Side-chain swaps in a minibinder against a HigA antidote protein

The target is an addiction module antidote protein of the HigA family, from Cellulomonas. Proteins of this family are the antitoxins of bacterial toxin-antitoxin pairs.

Target sequence: MDETLYPPVHPGEILRDEFLTPLGISAYRLAQATGLSQTHLGQILRGRRSITPHAALRLSKALGLSERYWLTAQNGYDIEVERSRDAAALAEVTVLVGAA

Starting minibinder, 93 residues: SEEKKERIRRILREIRRRVLRKKLKAIRKGIKEDPDLLVRLHAAFLEIERYIKKNADEEVEKILKKLKKAKDLTLEEIDEGFEKILEIIKKRQ

Folding the sequences together gives this model.
Amino acid sequence: MDETLYPPVHPGEILRDEFLTPLGISAYRLAQATGLSQTHLGQILRGRRSITPHAALRLSKALGLSERYWLTAQNGYDIEVERSRDAAALAEVTVLVGAA
Amino acid sequence: SEEKKERIRRILREIRRRVLRKKLKAIRKGIKEDPDLLVRLHAAFLEIERYIKKNADEEVEKILKKLKKAKDLTLEEIDEGFEKILEIIKKRQ
């Protein structure tokens, strides 16, 4: 794999770098606010665990975001991973609605 | 050079802070931003940051300076600028 191809941005990176760090919110404080365990959040923050709907709704509410925010981020990550993994097979998919 | 890389990173940080302020202002007003737009912006910050840590790219710097210089850009306009940067990055990988 070409080293210049970066993996897609995991939602845990967004949570850490766009929310917790700049807002000065610790993982401990976030765990308290959301009811998610520090272990669960730690795994998300390190990119080792997906954000489920359960976690997503709690994170969105705690951070003042639309309830769809974290699921959108997770879906974006999952789509990019799948596209990278399966590009050739996706190219073989027949378009049933469209010009071709 | 390391000095040029740091200058470019500083410009990105300033744009990042502006986006954060806009986001917090919207939250205070009870406005929920489009999650697709906001996620895309946040992902772009991280992708661009990864690139400029390793590369002192003049074309990327030029676009970032333009975004920094412009007053009162919407999140959509910032996103459009970032998409151009991501296309440049993609071409050079």

The site on the target combines a loop from Leu5 to Val9, a helical stretch from Glu13 to Leu23, and a patch of helix and loop from Leu63 to Ala73. It offers the acidic side chains of Glu13, Asp17 and Glu18 alongside the largely nonpolar Val9, Ile14, Phe19 and Tyr69. The binder meets it with two helices and the loop between them.

Nothing here rests on binding measurements, since every structure and outcome is a prediction. Each candidate is made from the running best, initially the starting design, and compared with it.

The first candidate combines Leu38Tyr and Lys54Asn in the binder's second helix. Leu38 rests against target Tyr69, while Lys54 only grazes target Tyr6. The pair is predicted to bind much more weakly. Tyr38 still meets Tyr69, Asn54 has no lasting contact, and binder His42 trades its hydrogen bond with target Tyr69 for one with Glu18. The larger ring may disturb that neighbouring histidine, though the effects of the two swaps cannot be separated.

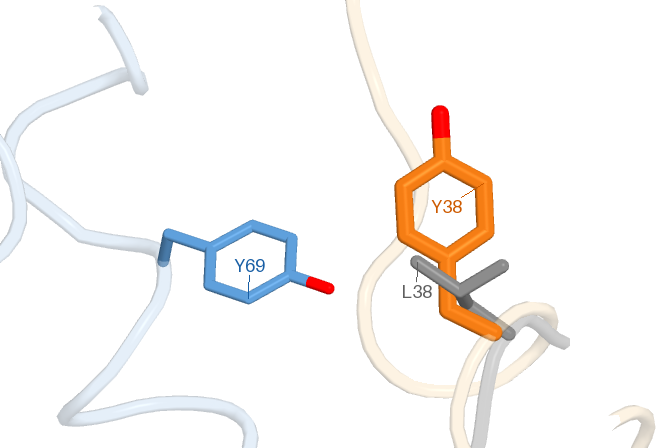
Leu38Tyr beside target Tyr69, with the old binder laid onto the new pose, the old side chain in gray, the new in orange and the target residue in blue. Only one of the repeated predictions is pictured each time, with dashes for its possible hydrogen bonds; the text goes by what most predictions agree on, which may be fewer bonds.

Asp36Glu lengthens an acidic side chain near the start of the second helix, where the aspartate only just reaches target Thr72. Predicted affinity rises, making this the running best. Glu36 sits against Thr72, and binder Pro35 gains contact with target Ser66. The extra methylene probably supplies useful reach while preserving the charge.

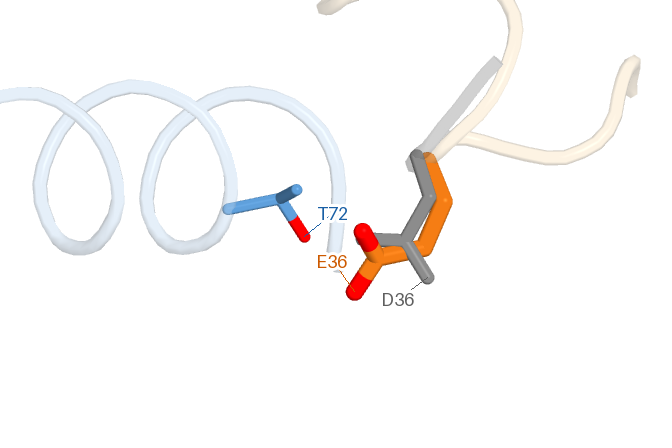
Asp36Glu beside target Thr72.

Further along that helix, Leu46Ile alters a residue that touches target Val9, Glu13, Ile14 and Asp17. This candidate is predicted to bind more tightly and is carried forward. Ile46 keeps those contacts except Asp17, while binder Leu20 and His42 settle against target Leu23 and Tyr69, respectively. Branching closer to the backbone may fit this patch better, even though binder Glu49 now lies near the like charge of Asp17.

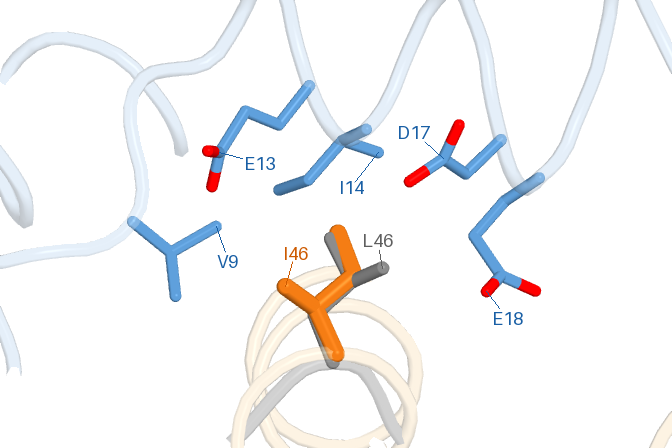
Leu46Ile among target Val9, Glu13, Ile14, Asp17 and Glu18.

Pro35Leu and Ala43Glu come together, both in the second helix. The proline lies against target Ser66 and Arg68, and the alanine against target Val9. Predicted affinity falls sharply, and the binder can no longer be placed reliably on the target. Losing proline's rigidity or pushing a charge against a nonpolar valine could each be responsible.

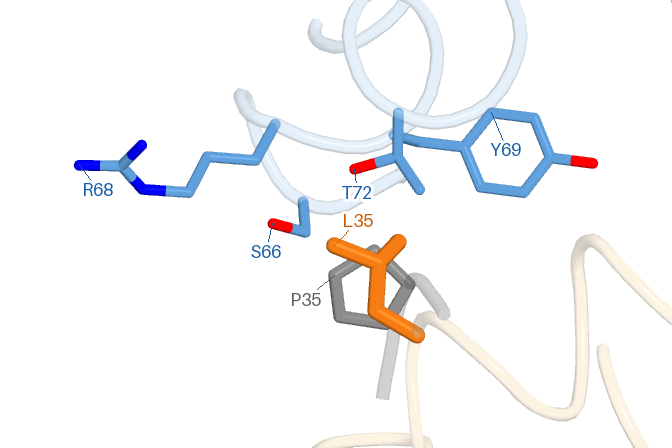
Pro35Leu with target Ser66, Arg68, Tyr69 and Thr72.

Another candidate pairs Pro35Gly with Glu36Lys, replacing the proline at target Ser66 and Arg68 and the glutamate at Thr72. It is predicted to bind far more weakly. Gly35 merely brushes target Ser66 and Tyr69, and Lys36 hardly reaches Thr72. Glycine offers no side chain and tends to loosen a helix, while lysine reverses the charge, so either may contribute.

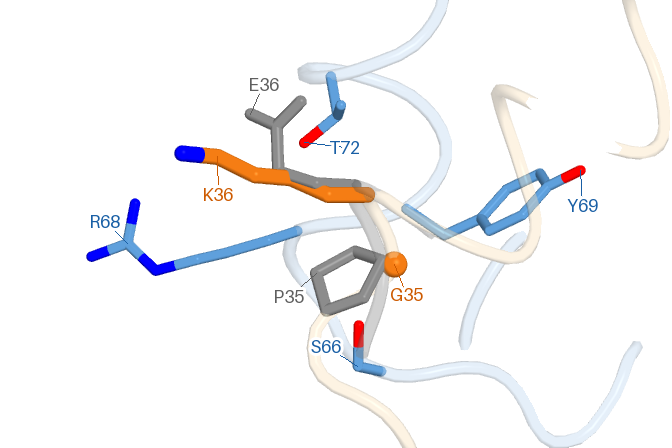
Pro35Gly and Glu36Lys with target Ser66, Arg68, Tyr69 and Thr72.

Glu36Arg changes only the glutamate that leans on target Thr72. The result is a large fall in predicted affinity. Arg36 finds no stable partner, the binder shifts, and its loop residue Lys32 leaves target Leu65 and Ser66. Together with the lysine candidate, this suggests that a long, positive side chain is ill suited to position 36.

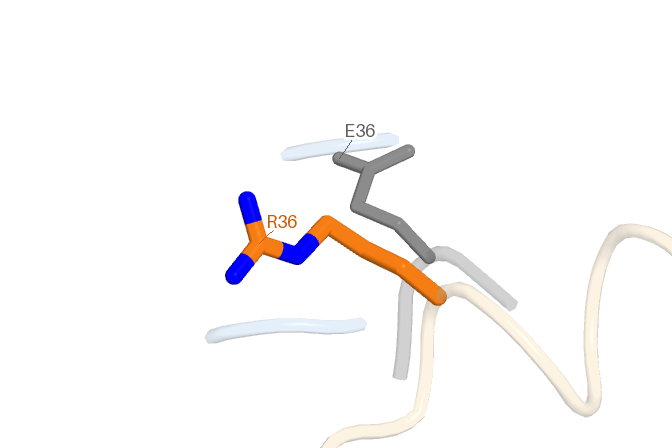
Glu36Arg, with the old binder laid onto the new pose.

Val39Ile adds a carbon to a second-helix residue nestled against target Tyr69, Thr72 and Ala73. The candidate is predicted to bind more weakly. Ile39 touches the same residues, but binder Pro35 loses target Arg68, and binder His42 loses its packing against Tyr69. The extra bulk may prop the neighbouring parts of the helix away from the surface.

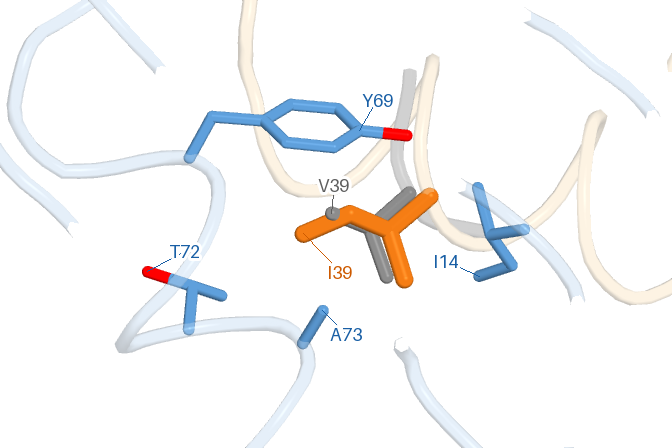
Val39Ile among target Ile14, Tyr69, Thr72 and Ala73.

His42Glu and Ile46Lys change the middle of the second helix. His42 touches target Ile14, Glu18, Phe19 and Tyr69, hydrogen bonding to the tyrosine, and Ile46 covers target Val9, Glu13 and Ile14. Predicted affinity drops steeply, with no dependable bound arrangement. Both swaps put charge against partly nonpolar surface, and Glu42 might also repel Glu18, but neither is tested alone.

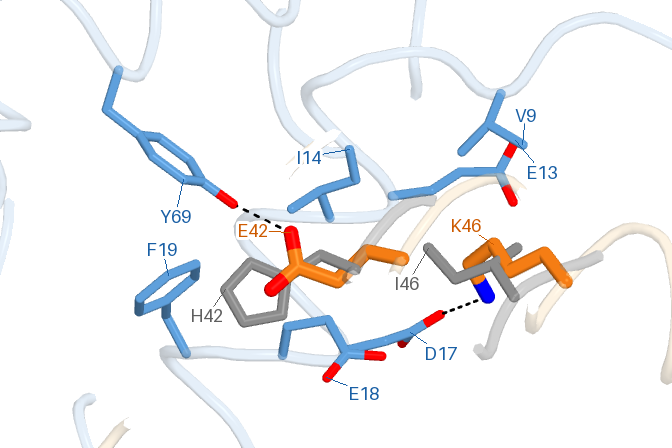
His42Glu and Ile46Lys with target Val9, Glu13, Ile14, Asp17, Glu18, Phe19 and Tyr69.

Val39Ala arrives with Phe45Met on the same helix. The valine contacts target Tyr69, Thr72 and Ala73, and the phenylalanine lies against target Glu18. Together they are predicted to bind more tightly, and both swaps enter the running best. Ala39 retains Tyr69 and Ala73, Met45 only skims Glu18, and binder Lys23 gains target Phe19, although some packing elsewhere is lost. Binder Glu49 also moves clear of target Asp17. Relief of crowding would fit the earlier isoleucine result at position 39, but neither swap can be given the credit.

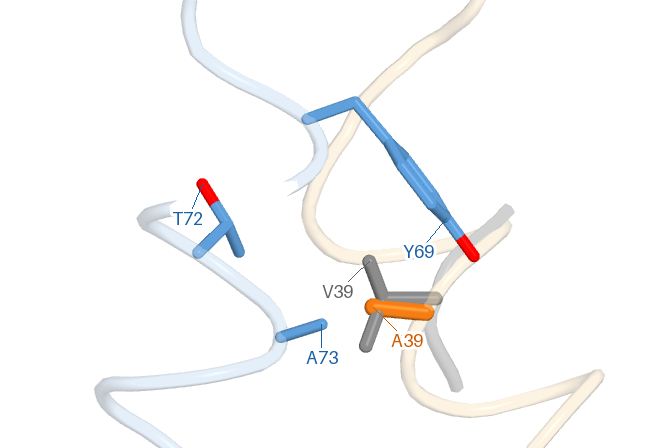
Val39Ala with target Tyr69, Thr72 and Ala73.

Met45Tyr puts an aromatic ring where the methionine lightly touches target Glu18. Predicted affinity falls. Tyr45 makes similarly scant contact, and binder Arg16 gains a hydrogen bond to the backbone of target Asp17. These contacts do not explain the decline.

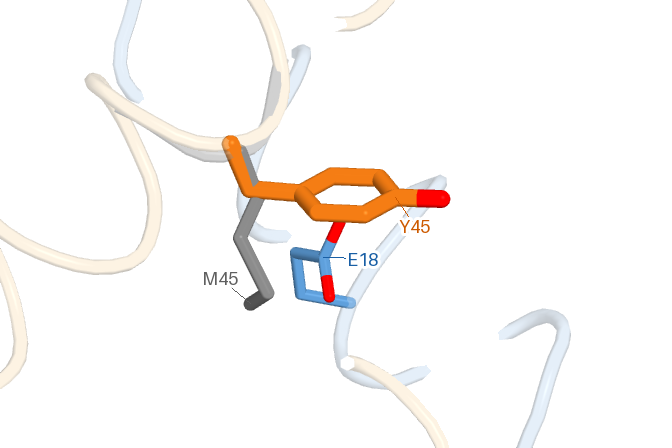
Met45Tyr beside target Glu18.

In the first helix, Leu20Tyr enlarges a residue in glancing contact with target Glu18, Pro22 and Leu23. This candidate is predicted to bind much more weakly. Tyr20 presses against Pro22 and Leu23, but binder Lys32 loses target Gly64 and Leu65, and binder Pro35 loses target Thr72. The ring seems to gain local contact at the expense of the fit elsewhere.

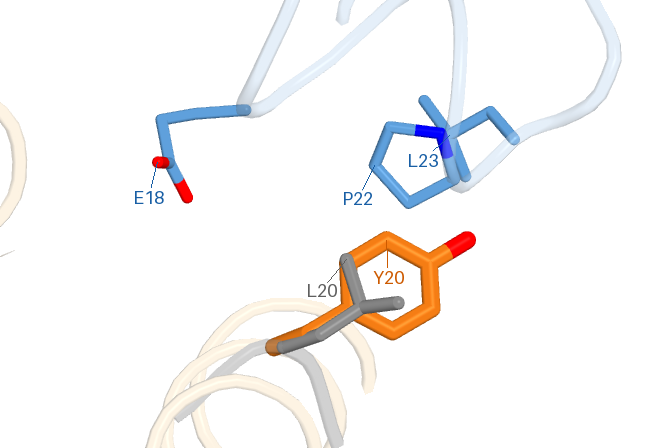
Leu20Tyr with target Glu18, Pro22 and Leu23.

Pro35Met replaces just the proline, which in the running best rests on target Arg68, Tyr69 and Thr72. Predicted affinity falls a long way, and no convincing complex emerges. Every candidate lacking this proline has fared badly, and here its loss is isolated. Its compact, rigid ring probably shapes the start of the helix while fitting the target surface.

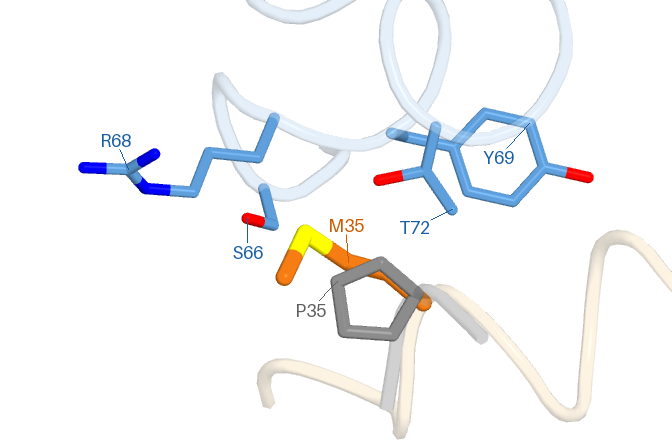
Pro35Met with target Ser66, Arg68, Tyr69 and Thr72.

Lys23Met removes a charge from the binder's first helix, where the lysine hydrogen bonds to the backbone of target Glu18 and lies along Phe19. Predicted affinity is about unchanged, so the running best stands. Met23 keeps the Phe19 contact without the hydrogen bond, which suggests that a slender, nonpolar chain does enough here.

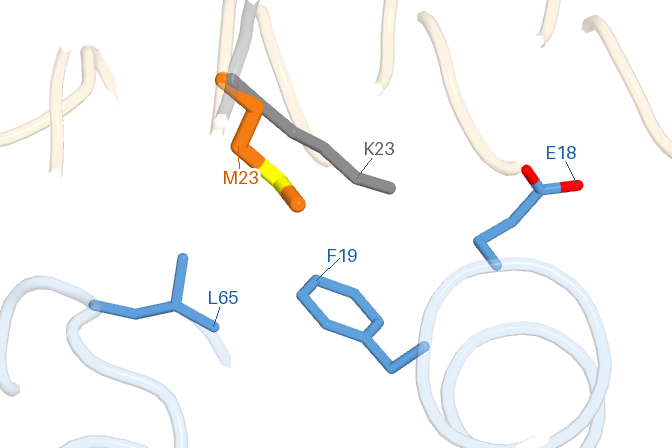
Lys23Met with target Glu18, Phe19 and Leu65.

Arg50Tyr replaces a second-helix residue that forms a salt bridge with target Glu13 and a hydrogen bond to the backbone of Pro7. The candidate is predicted to bind far more weakly, and its position on the target becomes uncertain. A neutral ring cannot form the salt bridge, a likely reason for the loss.

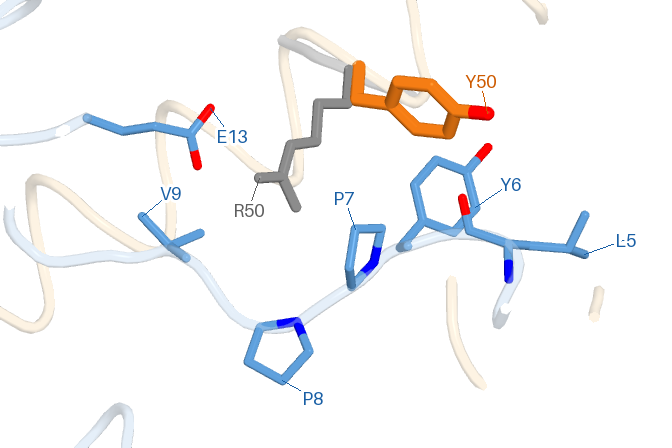
Arg50Tyr laid onto the earlier design's pose, with target Leu5 through Val9 and Glu13.

Lys23Arg keeps the positive charge on the binder residue that meets target Phe19 and the Glu18 backbone. Predicted affinity falls. Arg23 preserves both interactions, but binder Lys32 loses its hydrogen bond to the target Gly64 backbone, and binder Pro35 parts from target Thr72. Arginine's broad tip may be harder to accommodate than the narrower lysine or methionine.

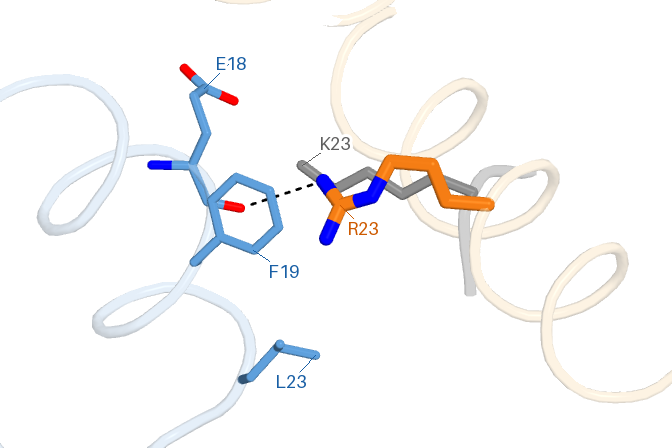
Binder Lys23Arg with target Glu18, Phe19 and Leu23.

Next door, Leu24Phe enlarges a binder residue resting on target Leu23. It is predicted to bind about as tightly as the running best and is not kept. Phe24 also reaches target Phe19 and Pro22, so there appears to be room for a ring, although the added contact brings no clear benefit.

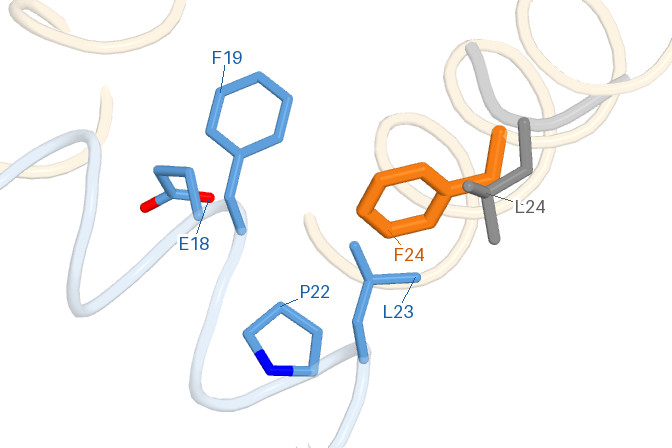
Leu24Phe with target Glu18, Phe19, Pro22 and Leu23.

Asn55Phe changes a binder loop residue that only brushes target Tyr6. Predicted affinity holds roughly level, and the asparagine stays. Phe55 makes no persistent contact, probably because this position lies at the fringe of the interface.

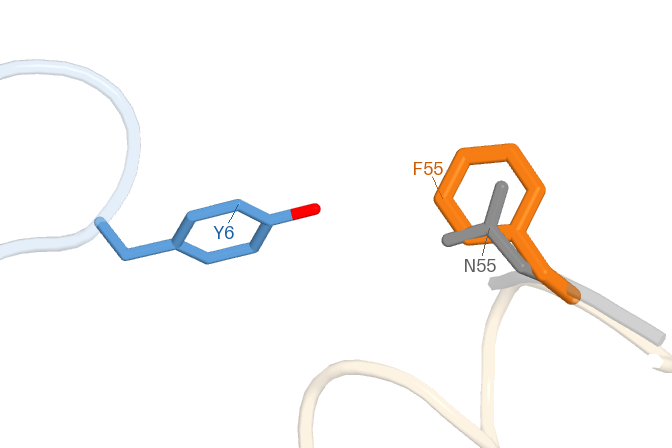
Asn55Phe near target Tyr6.

Arg50Lys substitutes another positive side chain for the arginine that engages target Glu13 and the Pro7 backbone. There is little change in predicted affinity, and the running best keeps arginine. Lys50 retains the salt bridge and touches target Tyr6, but lacks the backbone hydrogen bond. Set beside the tyrosine result, this points to charge as the feature that matters.

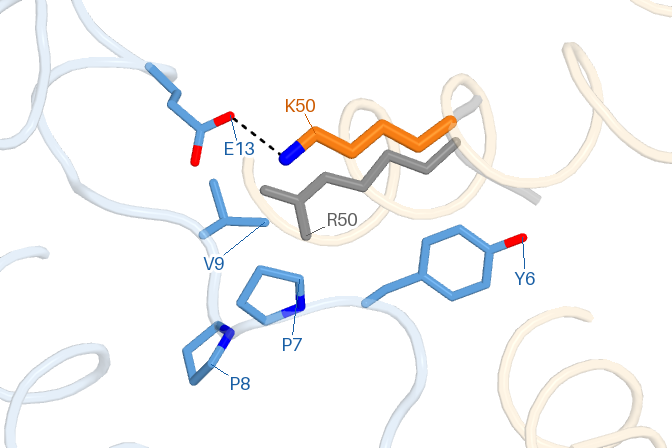
Arg50Lys with target Tyr6 through Val9 and Glu13.

The best design overall carries Asp36Glu, Val39Ala, Phe45Met and Leu46Ile. It is predicted to bind much more tightly than the starting design, with a confidently modelled interface.

Final sequence: SEEKKERIRRILREIRRRVLRKKLKAIRKGIKEDPELLARLHAAMIEIERYIKKNADEEVEKILKKLKKAKDLTLEEIDEGFEKILEIIKKRQ

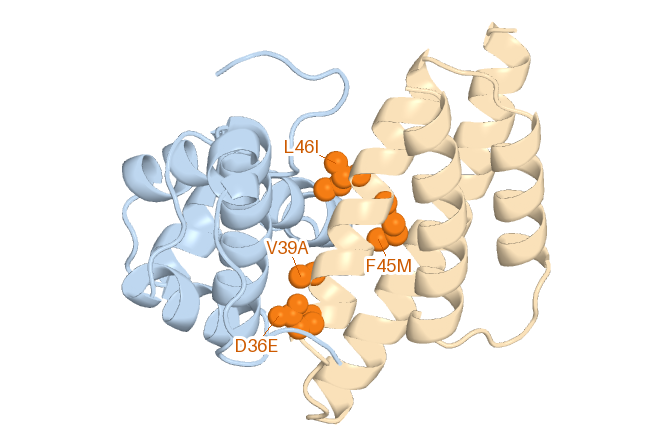
The final complex, with the target in pale blue, the binder in pale orange and the side chains that differ from the start as orange spheres.

The predictions favor a binder whose second helix fits closely along this target. That means proline at 35 against target Arg68, Tyr69 and Thr72, glutamate at 36 reaching Thr72, isoleucine at 46 over target Val9 and Ile14, and arginine or lysine at 50 paired with target Glu13. Between them, the favored design has Leu38 and a small Ala39 against target Tyr69, His42 hydrogen bonded to that tyrosine, and Ala43 against target Val9, although the evidence for these comes mostly from paired swaps. At binder position 45, methionine is preferred to tyrosine.

In the modelled complex, the first helix and loop complete the interface. Binder Arg16 pairs with target Glu18, a slender lysine or methionine at 23 lies on target Phe19, and leucine or phenylalanine at 24 covers target Leu23. Binder Lys32 and Glu33 hydrogen bond to the target loop at Gly64 and Ser66.

The predictions disfavor replacing binder Pro35, placing a positive charge at 36, exchanging the charge at 50 for tyrosine and, less certainly, introducing charges at 42, 43 or 46. They also disfavor the extra bulk of tyrosine at 20, arginine at 23 and isoleucine at 39, each of which keeps or gains contact locally while contacts elsewhere are lost.